User: The target is the thiol-disulfide oxidoreductase ResA from Bacillota.

Target sequence: MDERIFADYKLTLINIWATFCGPCLREMPDLGQLAADYADRGVQVVGIVVDVPQTSGAFSQDMVLTARDLVEQTGANYLHLLPSADLIAAKLSGVSSVPETIFVNNKGELVGQSYVGSHSGEEWSKMIDALLETAG

Starting minibinder: MFEDFKKLSREELEEFDNLLKMMSRENLYRMSEEKREEIRRAQKRFFEKHPSFKRLYEKYGGDQEEFFSRLGAVYINYALAAAQ

The two are predicted to dock like this:
């Protein structure tokens, strides 16, 4: 993952999801709204879609289109990353559940703890507000 | 769960991969609660057809849809590690 995507933000919420994951998709509309609501406060939301491969091919094209359509339907209109060797080594090799959400600072360093499972927009807002105060 | 997952046969893993792909396609076109019930029914039929997966569900428990999402994450993690 290129740490430069974090540099302009106080806090980045990273949401790890999969196209087969119903609970992931149920929270994504709230995450999309949250990304819009917190944009002017130095917070971004980034998704990682773990079941969509980076390599080309007919299957991977199908999966990319599926992920794009799901992002559009849920309104999760923020940056979504595909798995890369660096990302697999750094984080994805340890993931055993989706959805999973982590927060990183402007240097890409983990802040707080990881959160497993779907959460409401209100729950995420509380967590973000608390993390912004600590980082401040 | 990862260690138990590794004991599954190649045929069982292939059928699970097929189920995950079906879930992805149903999610693409079906965001309603009614269509989510169709996925839950397919998952239940999958358990009935595949005793090894039913035993995993009995061991780890919880909500069925969340279980399949968790198991799917484990499968993808395994597949990503193998691609390295």
């Amino acid at each position: 993952m290129d740490e430069r995507i974090f540099a302009d933000y106080k806090l980045t919420l990273i949401n790890i999801w999969a196209t087969f994951c119903g609970p992931c998709l149920r929270e994504m509309p709230d995450l999309g709204q949250l990304a819009a609501d917190y944009a002017d406060r130095g917070v971004q939301v980034v998704g990682i879609v773990v079941d969509v491969p980076q390599t080309s091919g007919a299957f991977s094209q199908d999966m990319v289109l599926t992920a794009r359509d799901l992002v559009e339907q849920t309104g999760a209109n923020y940056l979504h990353l595909l798995p890369s060797a660096d990302l697999i080594a750094a984080k994805l090799s340890g993931v055993s559940s989706v959805p999973e959400t982590i927060f990183v600072n402007n240097k890409g360093e983990l802040v707080g703890q990881s959160y497993v499972g779907s959460h409401s927009g209100e729950e995420w807002s509380k967590m973000i507000d608390a993390l912004l105060e600590t980082a401040g | 769960m990862f260690e138990d997952f590794k004991k599954l046969s190649r045929e069982e893993l292939e059928e699970f991969d097929n189920l995950l792909k079906m879930m992805s396609r149903e999610n693409l076109y079906r965001m309603s609660e009614e269509k989510r019930e169709e996925i839950r029914r397919a998952q239940k039929r999958f358990f009935e057809k595949h005793p090894s997966f039913k035993r995993l569900y009995e061991k780890y428990g919880g909500d069925q849809e969340e279980f399949f999402s968790r198991l799917g994450a484990v499968y993808i993690n395994y597949a990503l590690a193998a691609a390295q």

Model: All structures and binding changes discussed here are a computational model's predictions, not experimental observations.

User: What happens in the first trial, with Arg25Gln and Arg70Leu in the binder?

Model: Predicted binding is greatly reduced. Arg25, in helix 2, has no stable contact with the target, while Arg70, in helix 5, rests against target Ser97. The variant has no reliable pose, and neither substitution can be singled out. The starting sequence remains the working design.

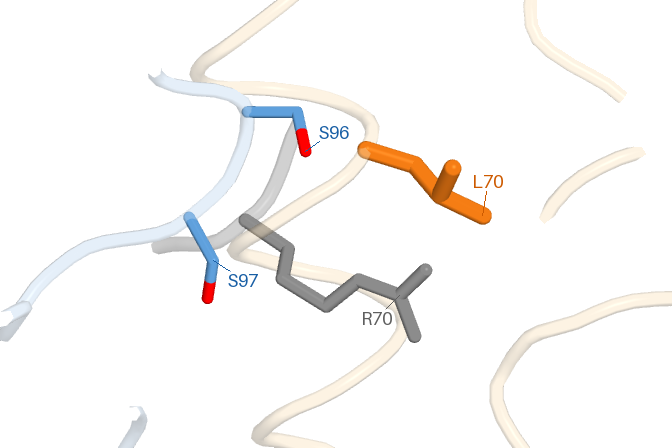
Arg70Leu overlaid on the earlier pose near target Ser96 and Ser97, with the old side chain gray, the new one orange and target residues blue. Only one of the repeated predictions is pictured each time, with dashes for its possible hydrogen bonds; the description keeps to bonds found in a majority of the models.

User: How about Phe5Leu with Leu28Pro?

Model: This is a much poorer predicted binder, and both are dropped. Phe5, in helix 1, makes no lasting target contact. Leu28 sits in a loop, packing against target Thr66, Asp69 and Leu70, and its backbone hydrogen-bonds to target Gln73. Proline may distort that loop, but with two substitutions and no dependable pose, the cause is uncertain.

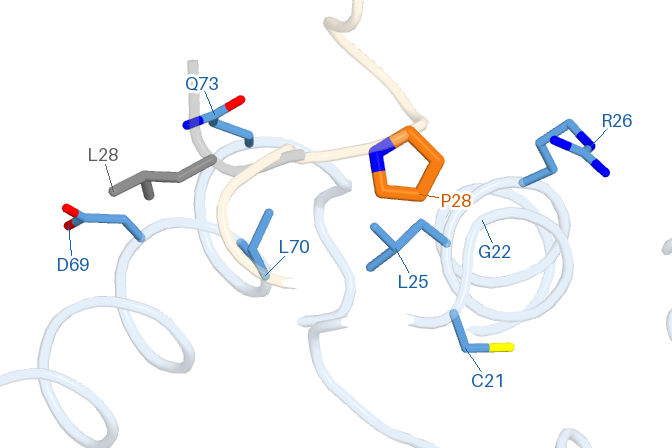
Leu28Pro overlaid on the earlier pose near target Asp69, Leu70 and Gln73.

User: And Leu28Ser with Glu48Asp?

Model: The pair is predicted to improve binding greatly, and both enter the working design. Ser28 gives up leucine's packing and backbone hydrogen bond, only grazing target Leu25, Leu70 and Gln73. Binder Ser69 and Arg70 also stop packing against target Cys21 and Ser97, respectively. Position 48, in helix 3, has no steady target contact with either residue. These contacts do not explain the gain. A small serine might let the loop settle more comfortably, but its effect is not separated from that of Asp48.

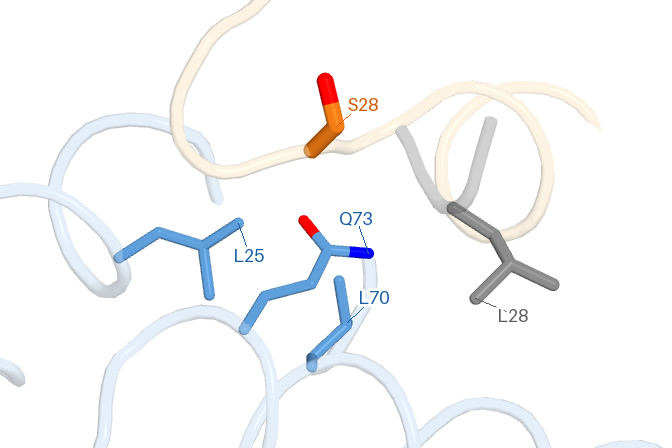
Leu28Ser beside target Leu25, Leu70 and Gln73, with the old binder overlaid on the new pose.

User: What do Glu65Arg and Ser69Val do in helix 5?

Model: They make binding far less likely, by the model, and are discarded. Glu65 packs against target Pro23 and forms a salt bridge with target Arg26, so arginine would replace attraction with repulsion. Ser69 lies lightly against target Phe20, Cys21, Pro23, Ser97 and Val98, where a branched valine might not fit. Either could matter, and the model finds no trustworthy pose.

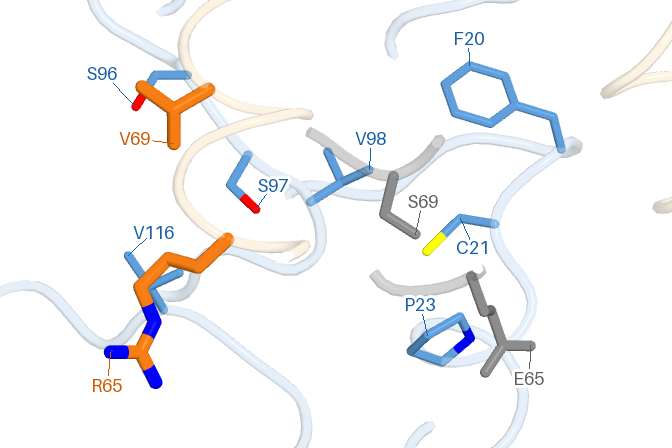
Ser69Val and Glu65Arg overlaid on the earlier pose near target Cys21, Pro23, Ser97 and Val98.

User: What about Tyr29Met in the loop?

Model: Predicted binding is reduced, so tyrosine stays. Tyr29 packs against target Pro29 and Thr74, and its backbone hydrogen-bonds to target Gln73. Met29 merely brushes Gln73, and the backbone of binder Ser28 takes up a hydrogen bond there instead. A flexible methionine apparently cannot replace the broad ring on this patch.

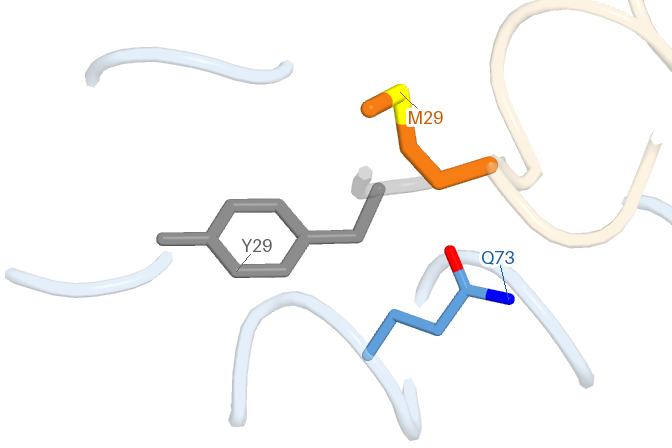
Tyr29Met beside target Gln73, with the old binder overlaid on the new pose.

User: How does Met23Lys fare in helix 2?

Model: It is computed to be unfavorable and is not kept. Both side chains lie against target Phe20, and binder Ser69 even gains a hydrogen bond to the backbone of target Val98. The contacts alone do not account for the decline, though a charged lysine is plausibly a poorer neighbor for an aromatic ring than methionine.

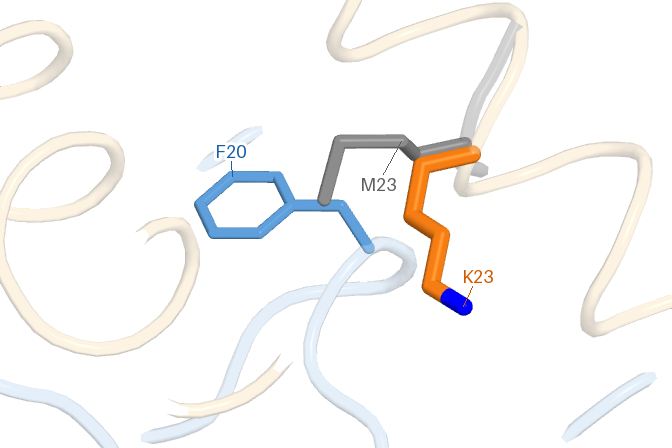
Met23Lys beside target Phe20.

User: What if the trial is Ser28Lys?

Model: The result is a poorer predicted binder, so Ser28 remains. Lysine skims target Leu25, Leu70 and Gln73 just as serine does. No contact change explains the loss, but the longer, charged side chain finds no new partner to offset any cost of accommodating it.

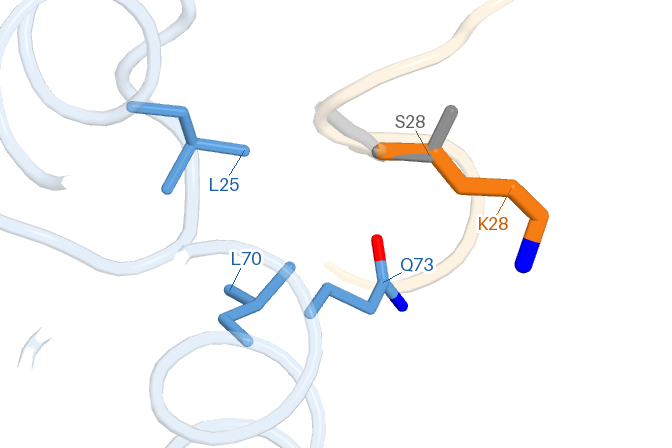
Ser28Lys beside target Leu25, Leu70 and Gln73.

User: And Met23Ile together with Ser24His?

Model: Predicted binding falls sharply, and neither is retained. Ile23 loses methionine's contact with target Phe20. His24 preserves serine's hydrogen bonds to target Thr19 and the Phe20 backbone, and adds packing against target Phe20 and Met63. Elsewhere, binder Asn27 loses its packing on target Leu25, while Ser69 gains a hydrogen bond to the target Val98 backbone. Lost cover on Phe20 or crowding by histidine could be responsible, and this trial cannot distinguish them.

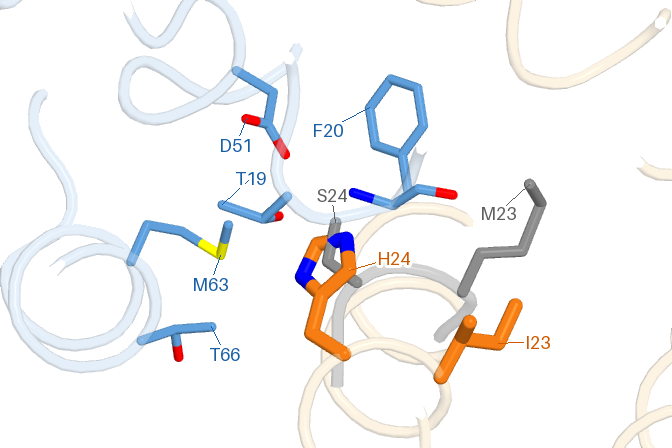
Ser24His and Met23Ile near target Thr19, Phe20 and Met63.

User: What does Arg70Glu do?

Model: It is predicted to impair binding, so arginine stays. In the working design Arg70 has only glancing contact with target Ser96 and Ser97, and the same holds for glutamate. The charge reversal may act over a longer range or within the binder, but the contacts offer no explanation.

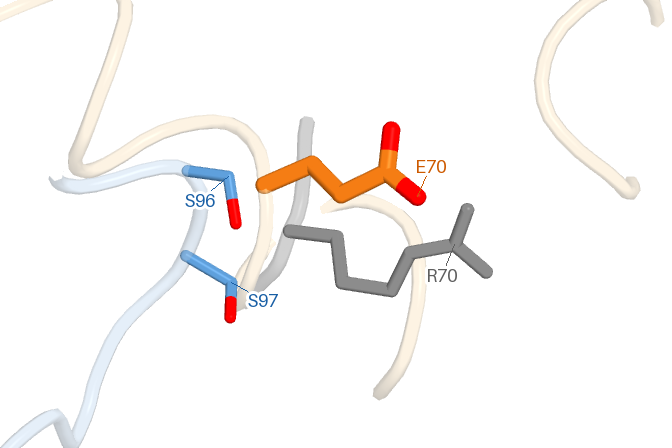
Arg70Glu beside target Ser96 and Ser97.

User: How about Ser24Trp?

Model: The variant is far less likely to bind, by the model, and is set aside. Ser24 nestles against target Thr19, hydrogen-bonding to it and to the backbone of target Phe20. With tryptophan, no convincing pose emerges. The large ring probably cannot fit where helix 2 approaches this target loop so closely.

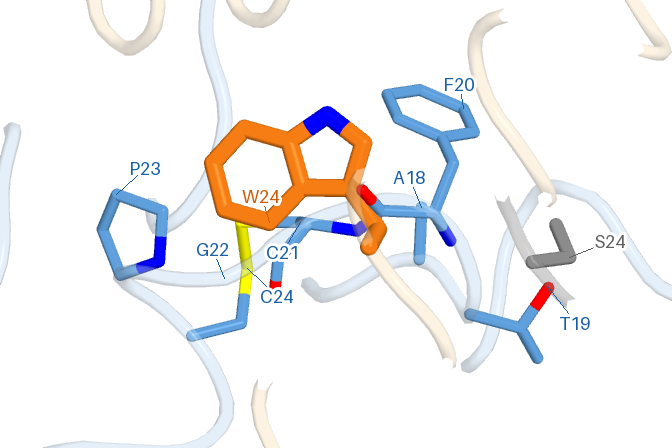
Ser24Trp overlaid on the earlier pose near target Thr19, Phe20 and Cys21.

User: And Ser28Pro on its own?

Model: This is computed to be strongly unfavorable, and serine is kept. Ser28 only grazes target Leu25, Leu70 and Gln73, yet proline leaves the binder without a reliable pose. Proline restricts the backbone and removes its amide hydrogen, which may disturb the loop carrying binder Asn27 and Tyr29. That would also fit the earlier trial containing Leu28Pro.

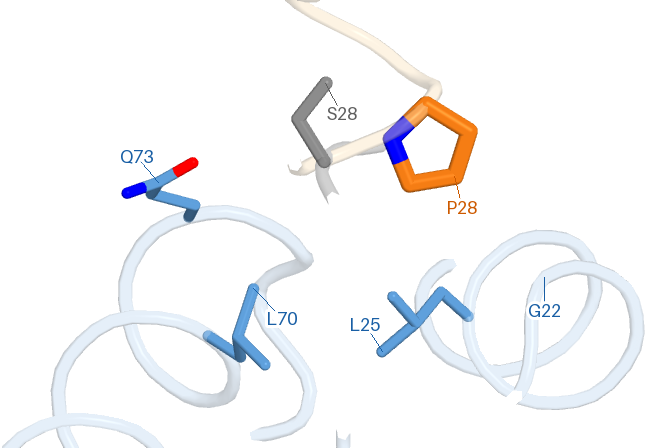
Ser28Pro near target Leu25, Leu70 and Gln73.

User: What happens with Leu80Tyr in helix 5?

Model: Predicted binding is improved, and Tyr80 joins the working design. Leucine packs against target Ile88. Tyrosine keeps that contact, extends to target Pro83 and hydrogen-bonds to the backbone of target Val50. Binder Lys21 and Arg70 also regain packing against target Phe59 and Ser97, respectively. The site seems to suit a ring that covers nonpolar surface while offering a hydroxyl to an exposed backbone group.

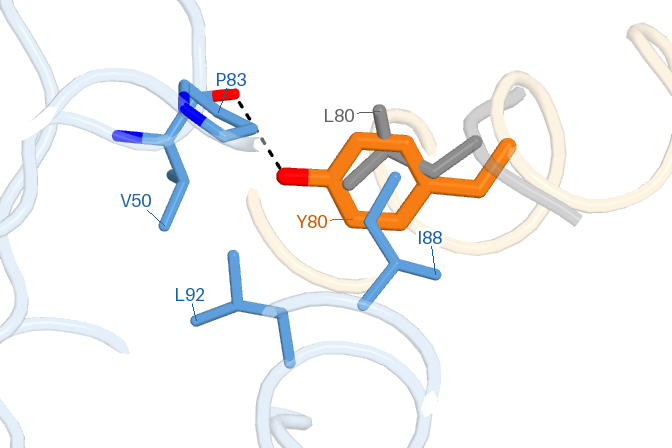
Leu80Tyr among target Val50, Pro83, Ile88 and Leu92.

User: What about Ser28His with Glu65Tyr?

Model: Together they give a much poorer predicted binder, and both are rejected. Tyrosine cannot reproduce the salt bridge from Glu65 to target Arg26, and histidine adds bulk where serine lightly meets target Leu25, Leu70 and Gln73. With no credible pose, how much each contributes is unknown.

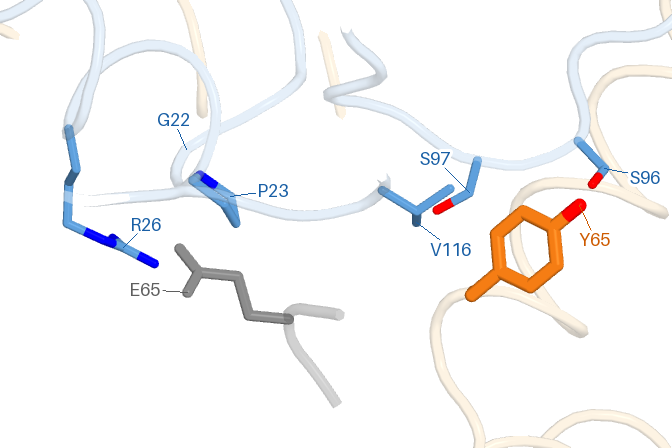
Glu65Tyr overlaid on the earlier pose near target Gly22, Pro23 and Arg26.

User: And Ser24Tyr with Gly72Phe?

Model: They are predicted to impair binding severely, so the working design is unchanged. Ser24 hydrogen-bonds to target Thr19 and the Phe20 backbone, and Gly72, in helix 5, just reaches target Phe20. The variant cannot be placed reliably. Crowding around Phe20 by either new ring is a reasonable inference, consistent with Ser24Trp.

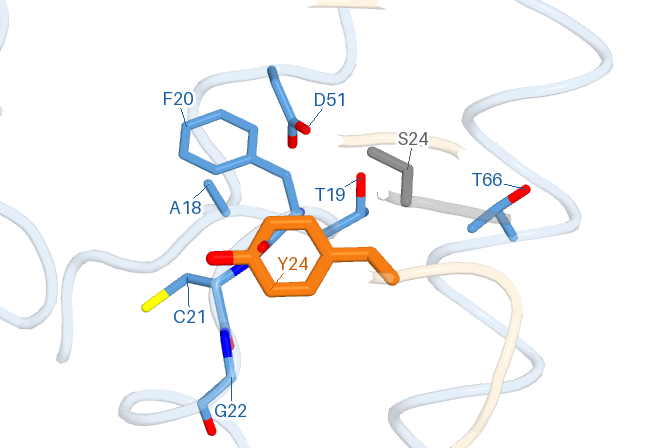
Ser24Tyr overlaid on the earlier pose near target Thr19, Phe20 and Cys21.

User: How do Leu20Ile and Tyr29Phe fare?

Model: Binding is less likely, by the model, and neither is carried forward. Ile20, in helix 2, packs against target Phe20 as leucine does. Phe29 keeps tyrosine's packing on target Pro29 and Thr74 and extends it to target Leu25, Arg26 and Gln73, but loses the backbone hydrogen bond to Gln73.

The pose also shifts. Binder Leu71 and Tyr75 meet target Phe20, and Ser69 gains a backbone hydrogen bond with target Val98. Meanwhile, binder Lys21 leaves target Phe59, and Arg70 and Ala73 leave target Ser97. The new packing apparently does not make up for the losses, though either substitution could cause the shift.

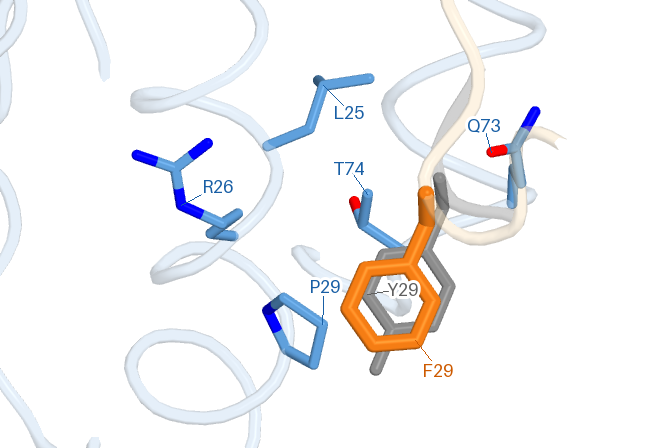
Tyr29Phe among target Leu25, Arg26, Pro29, Gln73 and Thr74.

User: What do Gln64Leu and Leu71Met do?

Model: They yield a better predicted binder, and both enter the working design. Neither of these helix 5 positions has a steady target contact before or after. Nearby, binder Ser69 now hydrogen-bonds to the target Val98 backbone through both its backbone and its side chain, while Arg70 loses its packing on target Ser97. The pair may subtly adjust how the helix sits. Neither can be credited alone, and Ser69 bonds to Val98 in some poorer predicted binders too.

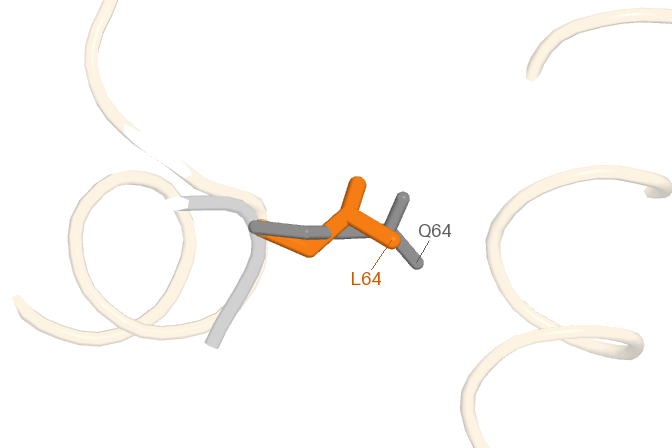
Gln64Leu, with no target residue close enough to be drawn.

User: And Glu26Leu with Tyr29Lys?

Model: Predicted binding is reduced, and both are dropped. Position 26, in helix 2, has no stable target contact either way. Lys29 only brushes target Gln73, giving up tyrosine's backbone hydrogen bond and its packing on target Pro29 and Thr74. Binder Ser28 picks up contacts with target Leu70 and Gln73, and Glu65 with target Gly22. However, binder Lys21 leaves target Phe59, Asn27 loses its hydrogen bond to the target Cys21 backbone, and Ser69 loses its backbone-to-backbone bond with target Val98. The resemblance to Tyr29Met points toward position 29, although Leu26 may contribute.

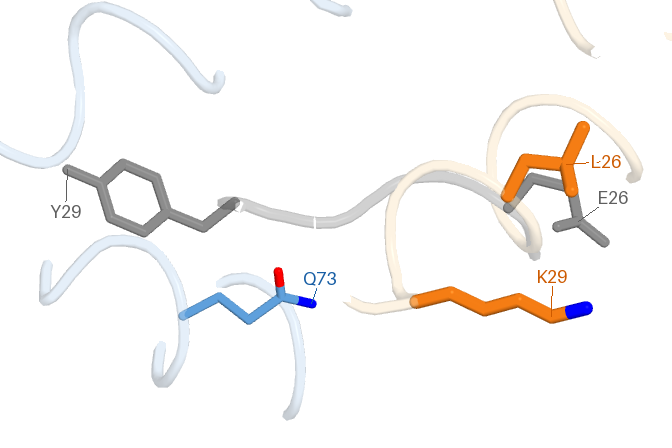
Tyr29Lys and Glu26Leu, with target Gln73 drawn and the old binder overlaid on the new pose.

User: Which design is best overall?

Model: The working design, carrying Leu28Ser, Glu48Asp, Gln64Leu, Leu71Met and Leu80Tyr. It is a far better predicted binder than the start, and its modelled interface is confident.

Final sequence: MFEDFKKLSREELEEFDNLLKMMSRENSYRMSEEKREEIRRAQKRFFDKHPSFKRLYEKYGGDLEEFFSRMGAVYINYAYAAAQ

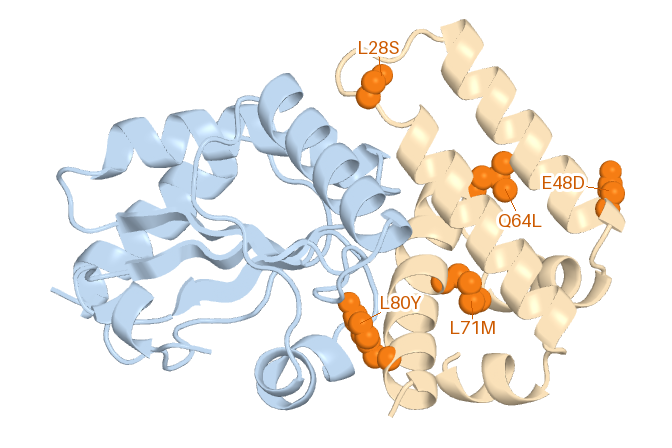
The whole final complex, with the target pale blue, the binder pale orange and side chains that differ from the start as orange spheres.

User: What does this target want from a binder?

Model: In helix 2, the predictions favor nonpolar Leu20 and Met23 against target Phe20, and a small hydrogen-bonding Ser24 at target Thr19. In the following loop, Asn27 bonds to the backbone of target Thr19 and Cys21, serine does best of the residues tried at 28, and Tyr29 covers target Pro29 and Thr74 while its backbone bonds to target Gln73.

In helix 5, they favor acidic Glu65 opposite target Arg26 and small, polar Ser69 at the target Val98 backbone, though both were changed only in pairs. Ala73, Val74, Ile76 and Asn77 also carry the interface, around target Val50, Asp51 and Leu92 to Val98, but were never varied. Tyrosine at 80, combining packing with a hydrogen bond, is the clearest predicted gain from a single substitution.

The predictions argue against bulky rings at binder position 24, proline or lysine at 28, lysine at 23, glutamate at 70 and replacing Tyr29. Extra contacts alone do not ensure better predicted binding, and positions that never touch the target can still matter.